# Mutating a nanobody against a Rothia pyridoxamine 5'-phosphate oxidase family protein

The surface this nanobody covered combined a helix and loop rich in hydrogen-bonding groups, some hydrophobic strand residues and an acidic helical stretch. It belonged to a pyridoxamine 5'-phosphate oxidase family protein from Rothia, possibly one domain of the whole. Every structure and binding outcome here was computed, not measured.

Target sequence: MKEGTQSPLTELDEQTCLRLLNNHSIGRLASSLGNKIDLFAVRYVIHKGKIYFQTKPGDTFSSIVVTRKVAFEIDEARFDSVKQVTVYGTAHWYPYDVDIDTELLEEARVASADVMHWVEITPEKVSGRELKLR

Starting nanobody: DVQLVESGGGLVQPGGSLRLSCAASGDTSDINRMGWYRQAPGKQRELVAIIAIDGITFYADSVKGRFTISRDNAKNTVYLQMNSLRPEDTAVYYCNARALNWYEGTTRYWGQGTLVTVSS

Backbone model:
């Protein structure tokens, strides 16, 4: 489909979205608890249809599994365009190591003396868009 | 299939420097991570440094500030500049390439390893 001359915004197909998720390393997680919205950057890895990263637990838990609806976002900026992928899904905060590829997890592990949680996102919807800048 | 060829290992005095390189060849179109692992005698293999195709790097805490990973995507080659070497850096260093894929998981390729010895 040919983009119109005045439309700077196009939708990305799923294959392109997944390729971007494969190739990037930094994303942003949006989640909410009550009336508080959290938004923060994480170093992530993907494994068999899921997204993993490590973070500090929130104020409400340090020893239990927490489950939340989330949005996860990555972007790829070029001089003439920005591509964005958003993954809507369900995240689990585990207070222990997840049982997946240990060497893969090391890429995303946060070095800290504090207790850290692994977050596992199960996607429910993946969408993407490209914004032309020039 | 992907082949990795390492070079640059050797014997060096403490405080010295070495530069490792690893060239990838074959079907490299899906490779989105390259890096270095090392294994000292009697120890588990450990991650040293990774560079992703987006340019983001990761370093093990033990090497931060001393080692620098870089890449030449046109040549599918990754480099590890190792400065201020210590005896505890002595190990076989393995080049690693990974294809992270949403559905398939992670496919890994390994080089043959190159020995780095740091001793007086």
């Amino acid at each position: 489909m040919k983009e119109g001359t005045q439309s700077p915004l196009t939708e990305l197909d799923e294959q392109t979205c997944l390729r971007l998720l494969n190739n990037h390393s930094i994303g942003r997680l949006a989640s909410s608890l009550g009336n508080k919205i959290d938004l923060f950057a994480v170093r992530y890895v993907i494994h068999k249809g899921k997204i993993y990263f490590q973070t500090k637990p929130g104020d409400t838990f340090s020893s239990i599994v927490v489950t939340r609806k989330v949005a996860f976002e990555i972007d790829e900026a070029r001089f003439d365009s920005v591509k964005q992928v958003t993954v809507y899904g369900t995240a689990h905060w585990y207070p222990y190591d997840v049982d997946i590829d240990t060497e893969l997890l090391e890429e995303a592990r946060v070095a800290s003396a504090d207790v850290m949680h692994w977050v596992e996102i199960t996607p429910e919807k993946v969408s993407g868009r490209e914004l032309k800048l020039r | 299939d992907v082949q990795l060829v390492e070079s640059g290992g050797g014997l060096v005095q403490p405080g010295g420097s070495l530069r490792l390189s690893c060239a990838a060849s074959g079907d490299t179109s899906d490779i989105n991570r390259m890096g270095w692992y090392r294994q000292a005698p009697g120890k588990q293999r450990e991650l040293v440094a990774i560079i992703a195709i987006d340019g983001i790097t990761f370093y093990a805490d033990s090497v931060k500030g001393r080692f620098t990973i870089s890449r030449d995507n046109a040549k599918n080659t990754v480099y590890l500049q190792m400065n201020s070497l210590r005896p505890e850096d002595t190990a076989v260093y393995y080049c690693n390439a990974r294809a992270l894929n949403w559905y398939e998981g992670t496919t890994r390729y390994w080089g043959q390893g190159t020995l780095v010895t740091v001793s007086s």

Numbering runs sequentially along each chain, without an antibody scheme. A script chose the mutations, always in the binder, and each step was built on and compared with the current lead, the best design up to then.

## Step 1: F58W/R108Y

In the binder's CDR2 loop, F58 rested against target R43. In CDR3, R108 formed salt bridges with target D101 and E103. For this variant, we'd expect stronger binding than the starting design's, and it became the current lead.

W58 still met R43. Y108 lay against both acids and hydrogen-bonded to D101 and the backbone of target L104. A ring with a hydroxyl may suit this patch by combining packing with polar contact, though either mutation could have supplied the gain.

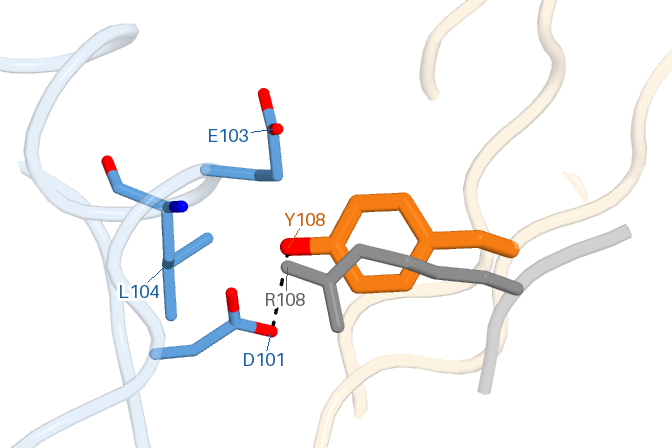
R108Y beside target D101, E103 and L104, with the old side chain gray, the new one orange and target residues blue. Each close-up shows one of several predicted models, with close polar atoms joined by dashes; the discussion ignores those that don't recur across predictions.

## Step 2: I50M/Y108D

I50, in CDR2, sat against target E107, while Y108 engaged target D101, E103 and L104. With these mutations, predicted binding dropped sharply.

M50 only grazed E107, D108 had no lasting target contact, and binder R98 lost its salt bridge to E107. An aspartate facing an acidic patch was probably repelled, although the methionine may also have hurt.

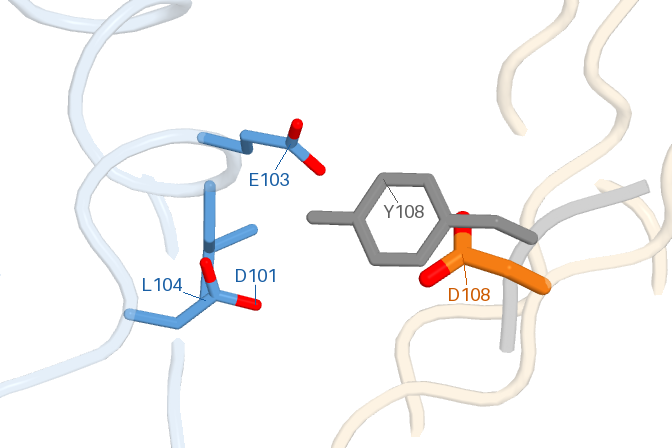
Y108D with target D101, E103 and L104.

## Step 3: R33P/I50F

R33, in CDR1, hydrogen-bonded to the backbone of target N22 and H24 and formed a salt bridge with target E107, which I50 also touched. The computed verdict was greatly reduced binding.

The variant could not be placed reliably, so its contacts were unknown. Proline cannot reproduce arginine's reach or charge, and phenylalanine may have crowded the space beside E107.

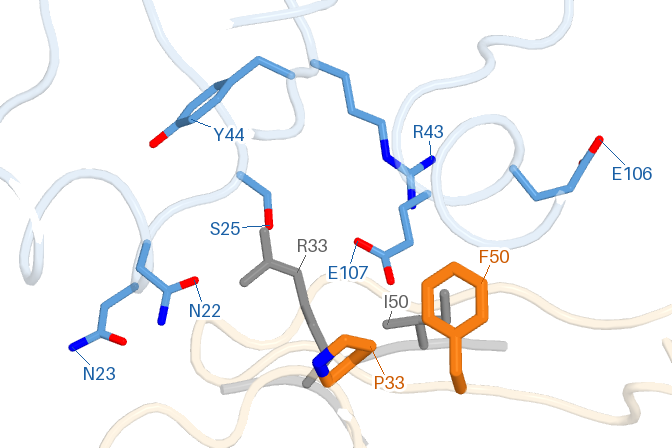
R33P/I50F near target N22, N23, S25, R43, Y44, E106 and E107.

## Step 4: D54W/N101R

D54, in CDR2, leaned on target H24 and hydrogen-bonded to the side chain and backbone of target S25. N101, in CDR3, only brushed target N22, I46 and K48. We'd expect this variant to bind far more weakly than the current lead.

No trustworthy binding arrangement emerged. Tryptophan lacks the oxygens that can accept hydrogen bonds from S25, and an arginine near K48 may have added repulsion.

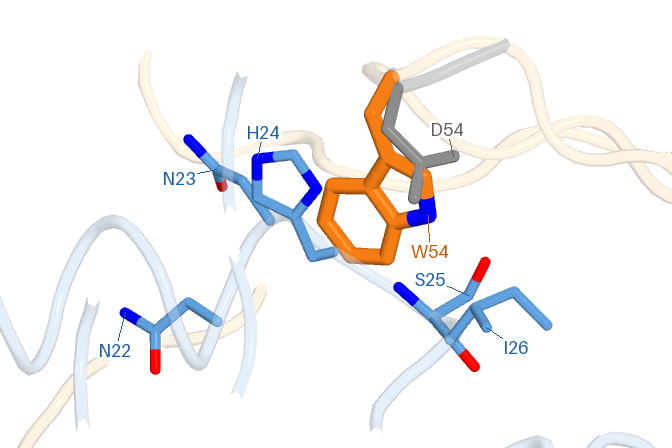
D54W laid onto the earlier design's pose, with target N22 through I26.

## Step 5: D54S/R98T

D54 held the target's H24–S25 loop, and R98, in CDR3, paired with target E107. Making both mutations sent predicted binding steeply down.

The modelled position was again uncertain. Serine is polar but shorter than aspartate, and threonine cannot form a salt bridge, so both attachment points may have loosened.

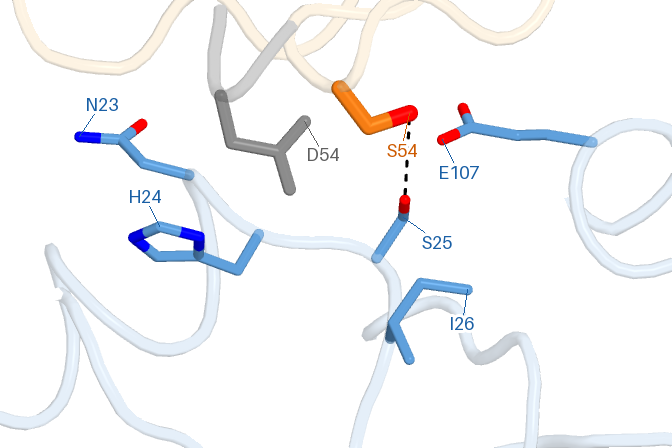
D54S with target N23 through I26 and E107.

## Step 6: R98E/L100F

R98 supplied a positive charge to target E107, and nearby L100 nestled against target V45, I46 and L104. The verdict from modelling was much weaker binding.

With no dependable structure, the explanation rested on chemistry: glutamate would turn an attraction to E107 into repulsion. The bulkier F100 may have added to the cost.

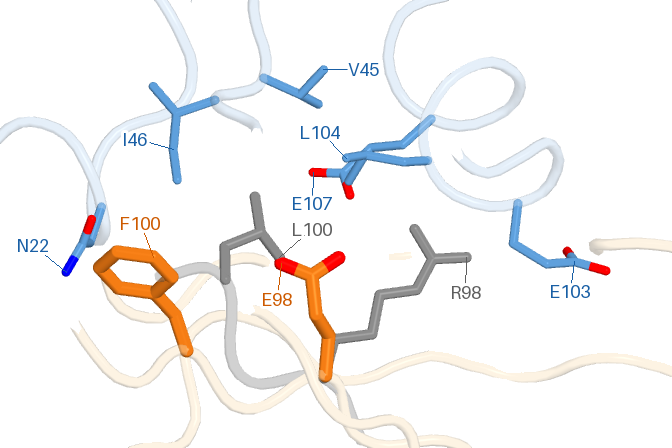
R98E/L100F laid onto the earlier design's pose, with target N22, V45, I46, E103, L104 and E107.

## Step 7: W58Y/L100F

W58 lay against target R43, and L100 against target V45, I46 and L104. Here we'd expect weaker binding than the current lead's.

Y58 merely skimmed R43 and its surroundings, and binder T57 lost its backbone hydrogen bond to R43. F100 kept V45 and L104, gave up I46 and gained a backbone hydrogen bond to target N22. Since phenylalanine could be accommodated, the charge reversal looked the likelier cause of step 6's larger drop.

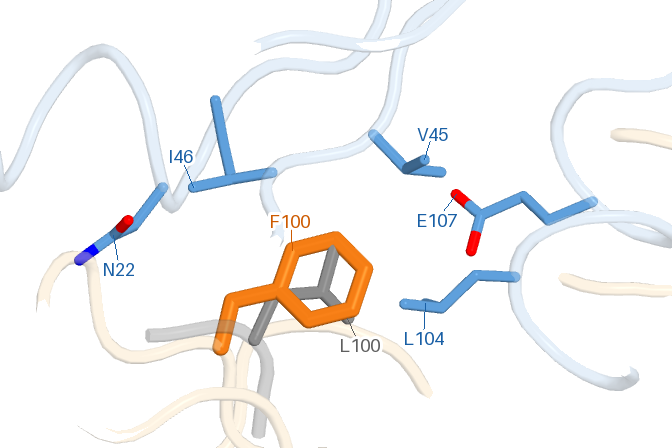
L100F with target N22, V45, I46, L104 and E107.

## Step 8: I50Y/T57S

I50 touched target E107, and T57, also in CDR2, hydrogen-bonded through its backbone to target R43. With this pair, predicted binding fell a long way.

Y50 took up a hydrogen bond to R43, but S57 had no consistent contact, and binder R33 lost its bonds to the target's N22 and H24 backbone. The larger ring may have disturbed its neighbours.

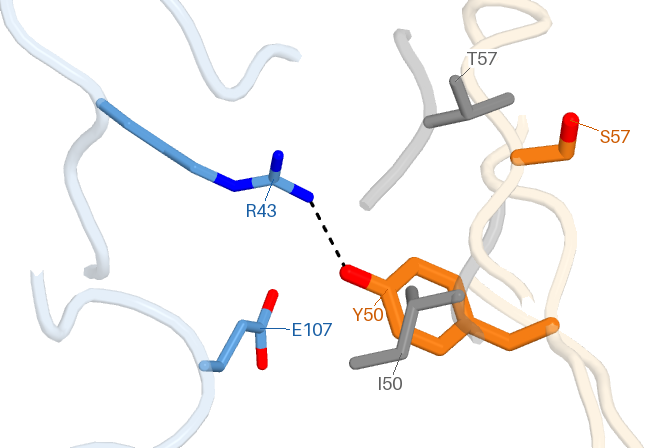
I50Y/T57S with target R43 and E107.

## Step 9: D54G/R98G

This step removed the side chains that bonded to target S25 (D54) and target E107 (R98). The computed verdict was severely reduced binding.

The prediction gave no convincing placement. As in step 5, lost polar contacts were a plausible cause, and glycines may also have made the loops floppier.

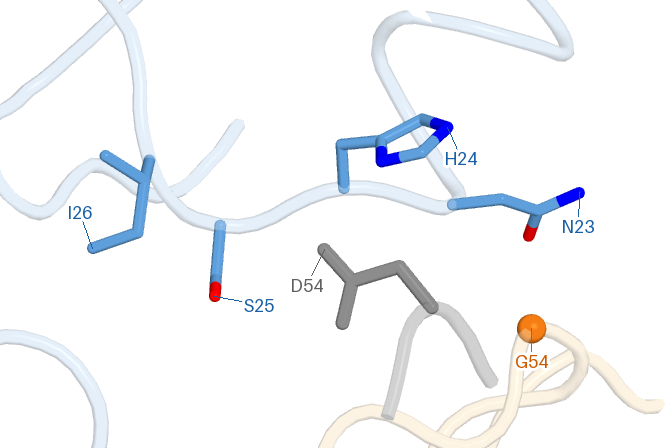
D54G with target N23 through I26.

## Step 10: D54R/I56T

D54 met target H24 and S25, while its CDR2 neighbour I56 made a hydrophobic contact with target I26. We'd expect far weaker binding from this variant than from the current lead.

Where it would sit remained unclear. Arginine donates hydrogen bonds where aspartate accepts them, probably a poor match for S25, and threonine offers I26 less nonpolar surface.

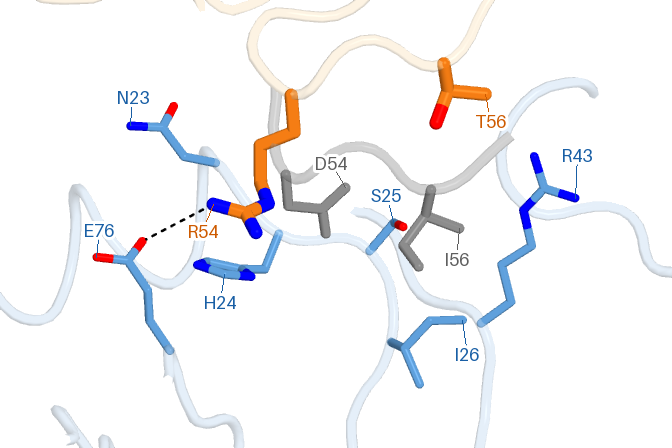
D54R/I56T near target N23 through I26, R43 and E76.

## Step 11: I56V/Y108F

I56 touched target I26, and Y108 hydrogen-bonded to target D101 and the backbone of target L104. Trimming both side chains lowered predicted binding.

V56 still reached I26. F108 lay against L104 but no longer engaged D101 or target E103. That suggested the hydroxyl helped seat the ring on the acids, although valine's share was not separated.

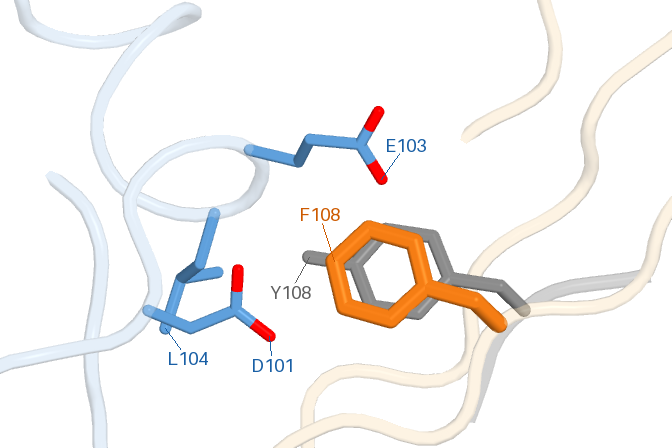
Y108F with target D101, E103 and L104.

## Step 12: L100T/N101D

L100 sat against target V45, I46 and L104, while N101 had only glancing contact with target N22, I46 and K48. The modelled verdict was improved binding, and this variant became the current lead.

T100 kept I46, settled against N22 and hydrogen-bonded to it through its backbone. Binder D101 only grazed N22. Elsewhere, binder W58 gained a hydrogen bond to target E107's backbone, while binder W102 lost one to N22. The smaller threonine may have let the loop reseat, but the contacts did not show which mutation helped.

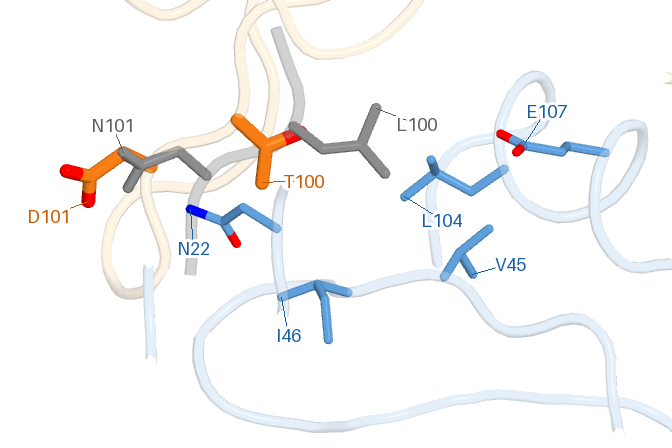
L100T/N101D with target N22, V45, I46, L104 and E107.

## Step 13: I50S/I53L

In CDR2, I50 rested against target E107 and I53 against target N23. For this variant, we'd expect weaker binding than the current lead's.

S50 hydrogen-bonded to E107 and L53 kept N23, but binder R33 lost its bonds to the target's N22 and H24 backbone, as in step 8. With larger and smaller replacements both faring worse, isoleucine's shape at 50 may have supported the surrounding contacts.

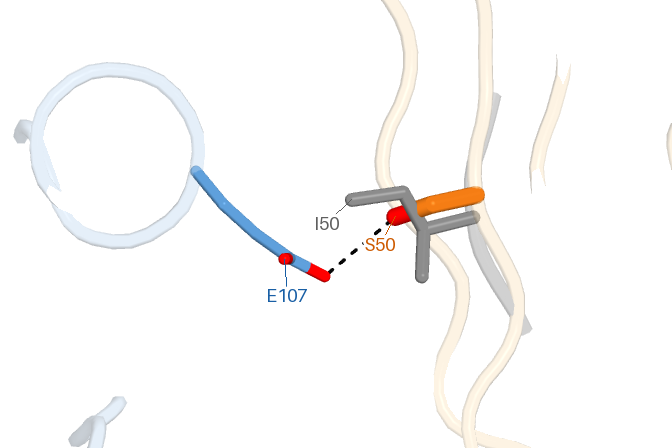
I50S with target E107.

## Step 14: D101G/Y108F

Binder D101 was barely in reach of target N22. Y108 covered the target's own D101 and E103, hydrogen-bonding to the former. With these mutations, predicted binding went down.

G101 remained peripheral. F108 touched target E103 and L104 but lost the hydrogen bond. This echoed step 11 and again pointed to the hydroxyl, though glycine could also have loosened CDR3.

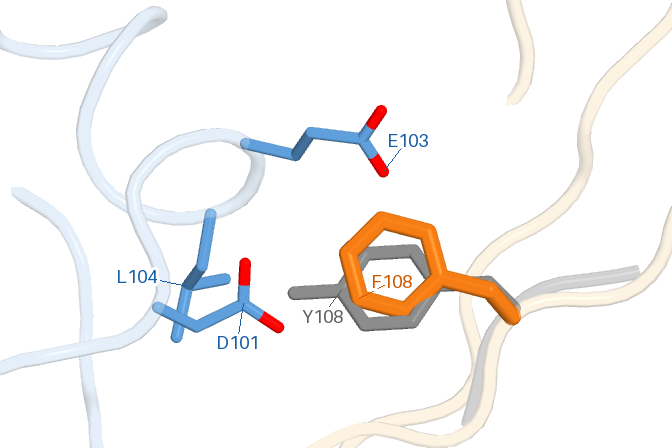
Y108F beside target D101, E103 and L104.

## Step 15: D101N/Y108R

Both positions returned to their starting residues, replacing the aspartate at the edge of target N22 and the tyrosine against target D101 and E103. The computed verdict was reduced binding.

N101 made no persistent contact. R108 restored its salt bridges to both acids, but the binder's framework residue R45 lost its own to E103. The arginines may have competed, so matching the patch's charge was apparently not enough.

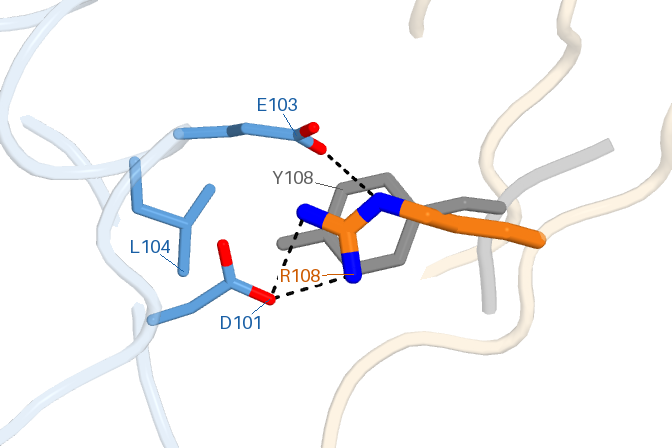
Y108R with target D101, E103 and L104.

## Step 16: D54L/Y108K

D54 bonded to target S25 beside H24, and Y108 lay across target D101 and E103. We'd expect this variant to bind much more weakly than the current lead.

K108 formed salt bridges with both acids. L54 still touched H24 but made no hydrogen bonds to S25, and binder I56 lost target I26. Leucine is close to aspartate in shape, so the missing carboxylate was a likely culprit, perhaps along with the lost ring at 108.

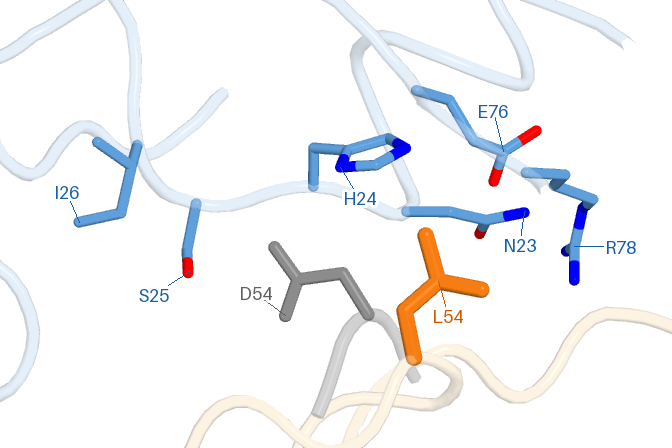
D54L near target N23 through I26, E76 and R78.

## Step 17: A52Q/W58N

A52, in CDR2, lightly touched target N23 and S25. W58 spanned target R43 and E107 and hydrogen-bonded to the latter's backbone. Making these mutations cut predicted binding heavily.

Q52 only brushed S25, N58 had no stable contact, and binder R33 lost its bonds to the target's N22 and H24 backbone. Losing the broad ring, or crowding from glutamine, may have shifted the binder.

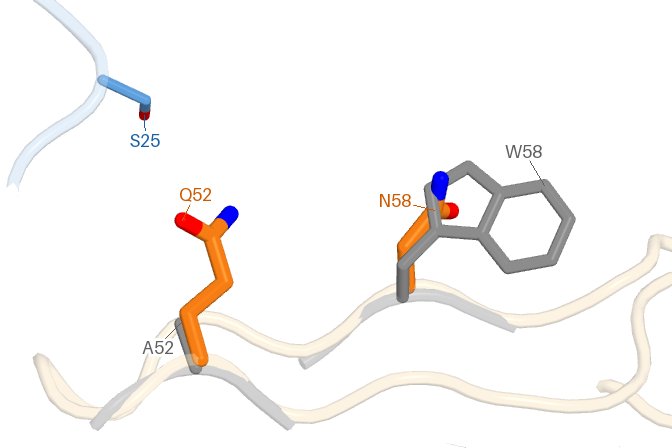
A52Q/W58N with target S25, the old binder laid onto the new pose.

## Step 18: I56M/G105D

I56 sat against target I26, and G105, in CDR3, was just within reach of target K48. The predicted verdict was reduced binding.

M56 kept I26 and D105 gained a salt bridge to K48, while binder W58 lost its hydrogen bond to target E107's backbone. The contacts did not clearly explain the decline, though an exposed salt bridge often adds little.

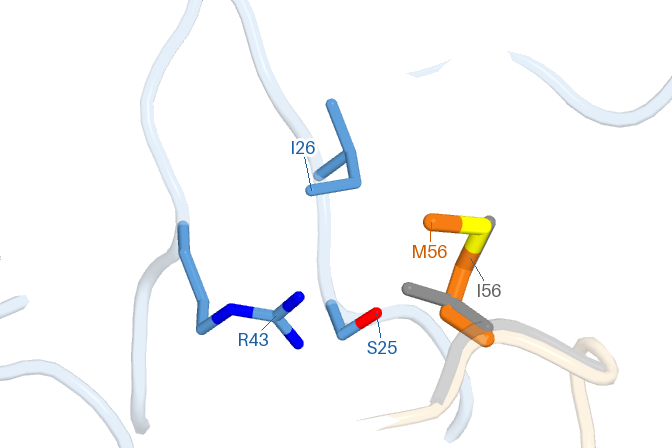
I56M with target S25, I26 and R43.

## The final design

The best design came from step 12 and carried F58W/L100T/N101D/R108Y. It was predicted to bind more strongly than the starting nanobody, with a confidently modelled interface.

Final sequence: DVQLVESGGGLVQPGGSLRLSCAASGDTSDINRMGWYRQAPGKQRELVAIIAIDGITWYADSVKGRFTISRDNAKNTVYLQMNSLRPEDTAVYYCNARATDWYEGTTYYWGQGTLVTVSS

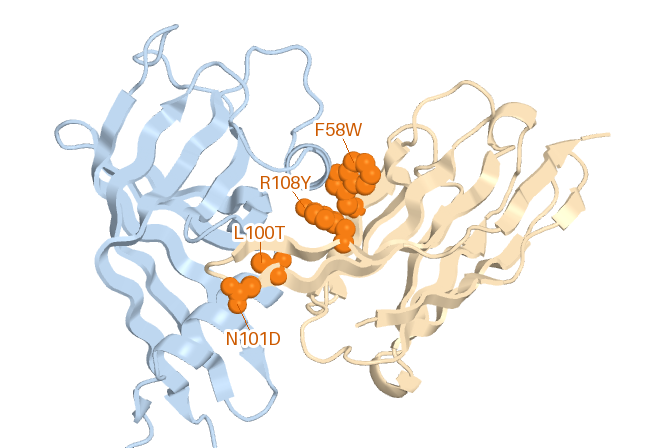
The final complex, with the target pale blue, the binder pale orange and side chains that differ from the start as orange spheres.

## What this target wants from a binder

Mutations always came in pairs, so single-position preferences are inferences.

Along the target's N22–I26 stretch, the predictions favor precise hydrogen bonding: binder R33 to the N22 and H24 backbone, and a carboxylate at 54 for S25. Every variant that replaced D54 was predicted to bind far more weakly. Isoleucine at 56 suited target I26.

On the acidic stretch, they favor arginines at binder 33 and 98 for target E107, with isoleucine alongside at 50. At 108 they favor tyrosine, whose ring and hydroxyl met target D101 and E103, over phenylalanine or a charged residue. Tryptophan at 58 spanned target R43 and E107.

In CDR3, they favor threonine at 100 together with aspartate at 101. Binder W102 covered the hydrophobic patch of target L18, L21, I46 and P123, but was never mutated, so its importance went untested.

The predictions argue against acids at binder 98 or 108, bulky rings at 50, and a small polar residue at 58. They also discourage trading established contacts for a new salt bridge or hydrogen bond, since several variants gained one and still had weaker predicted binding.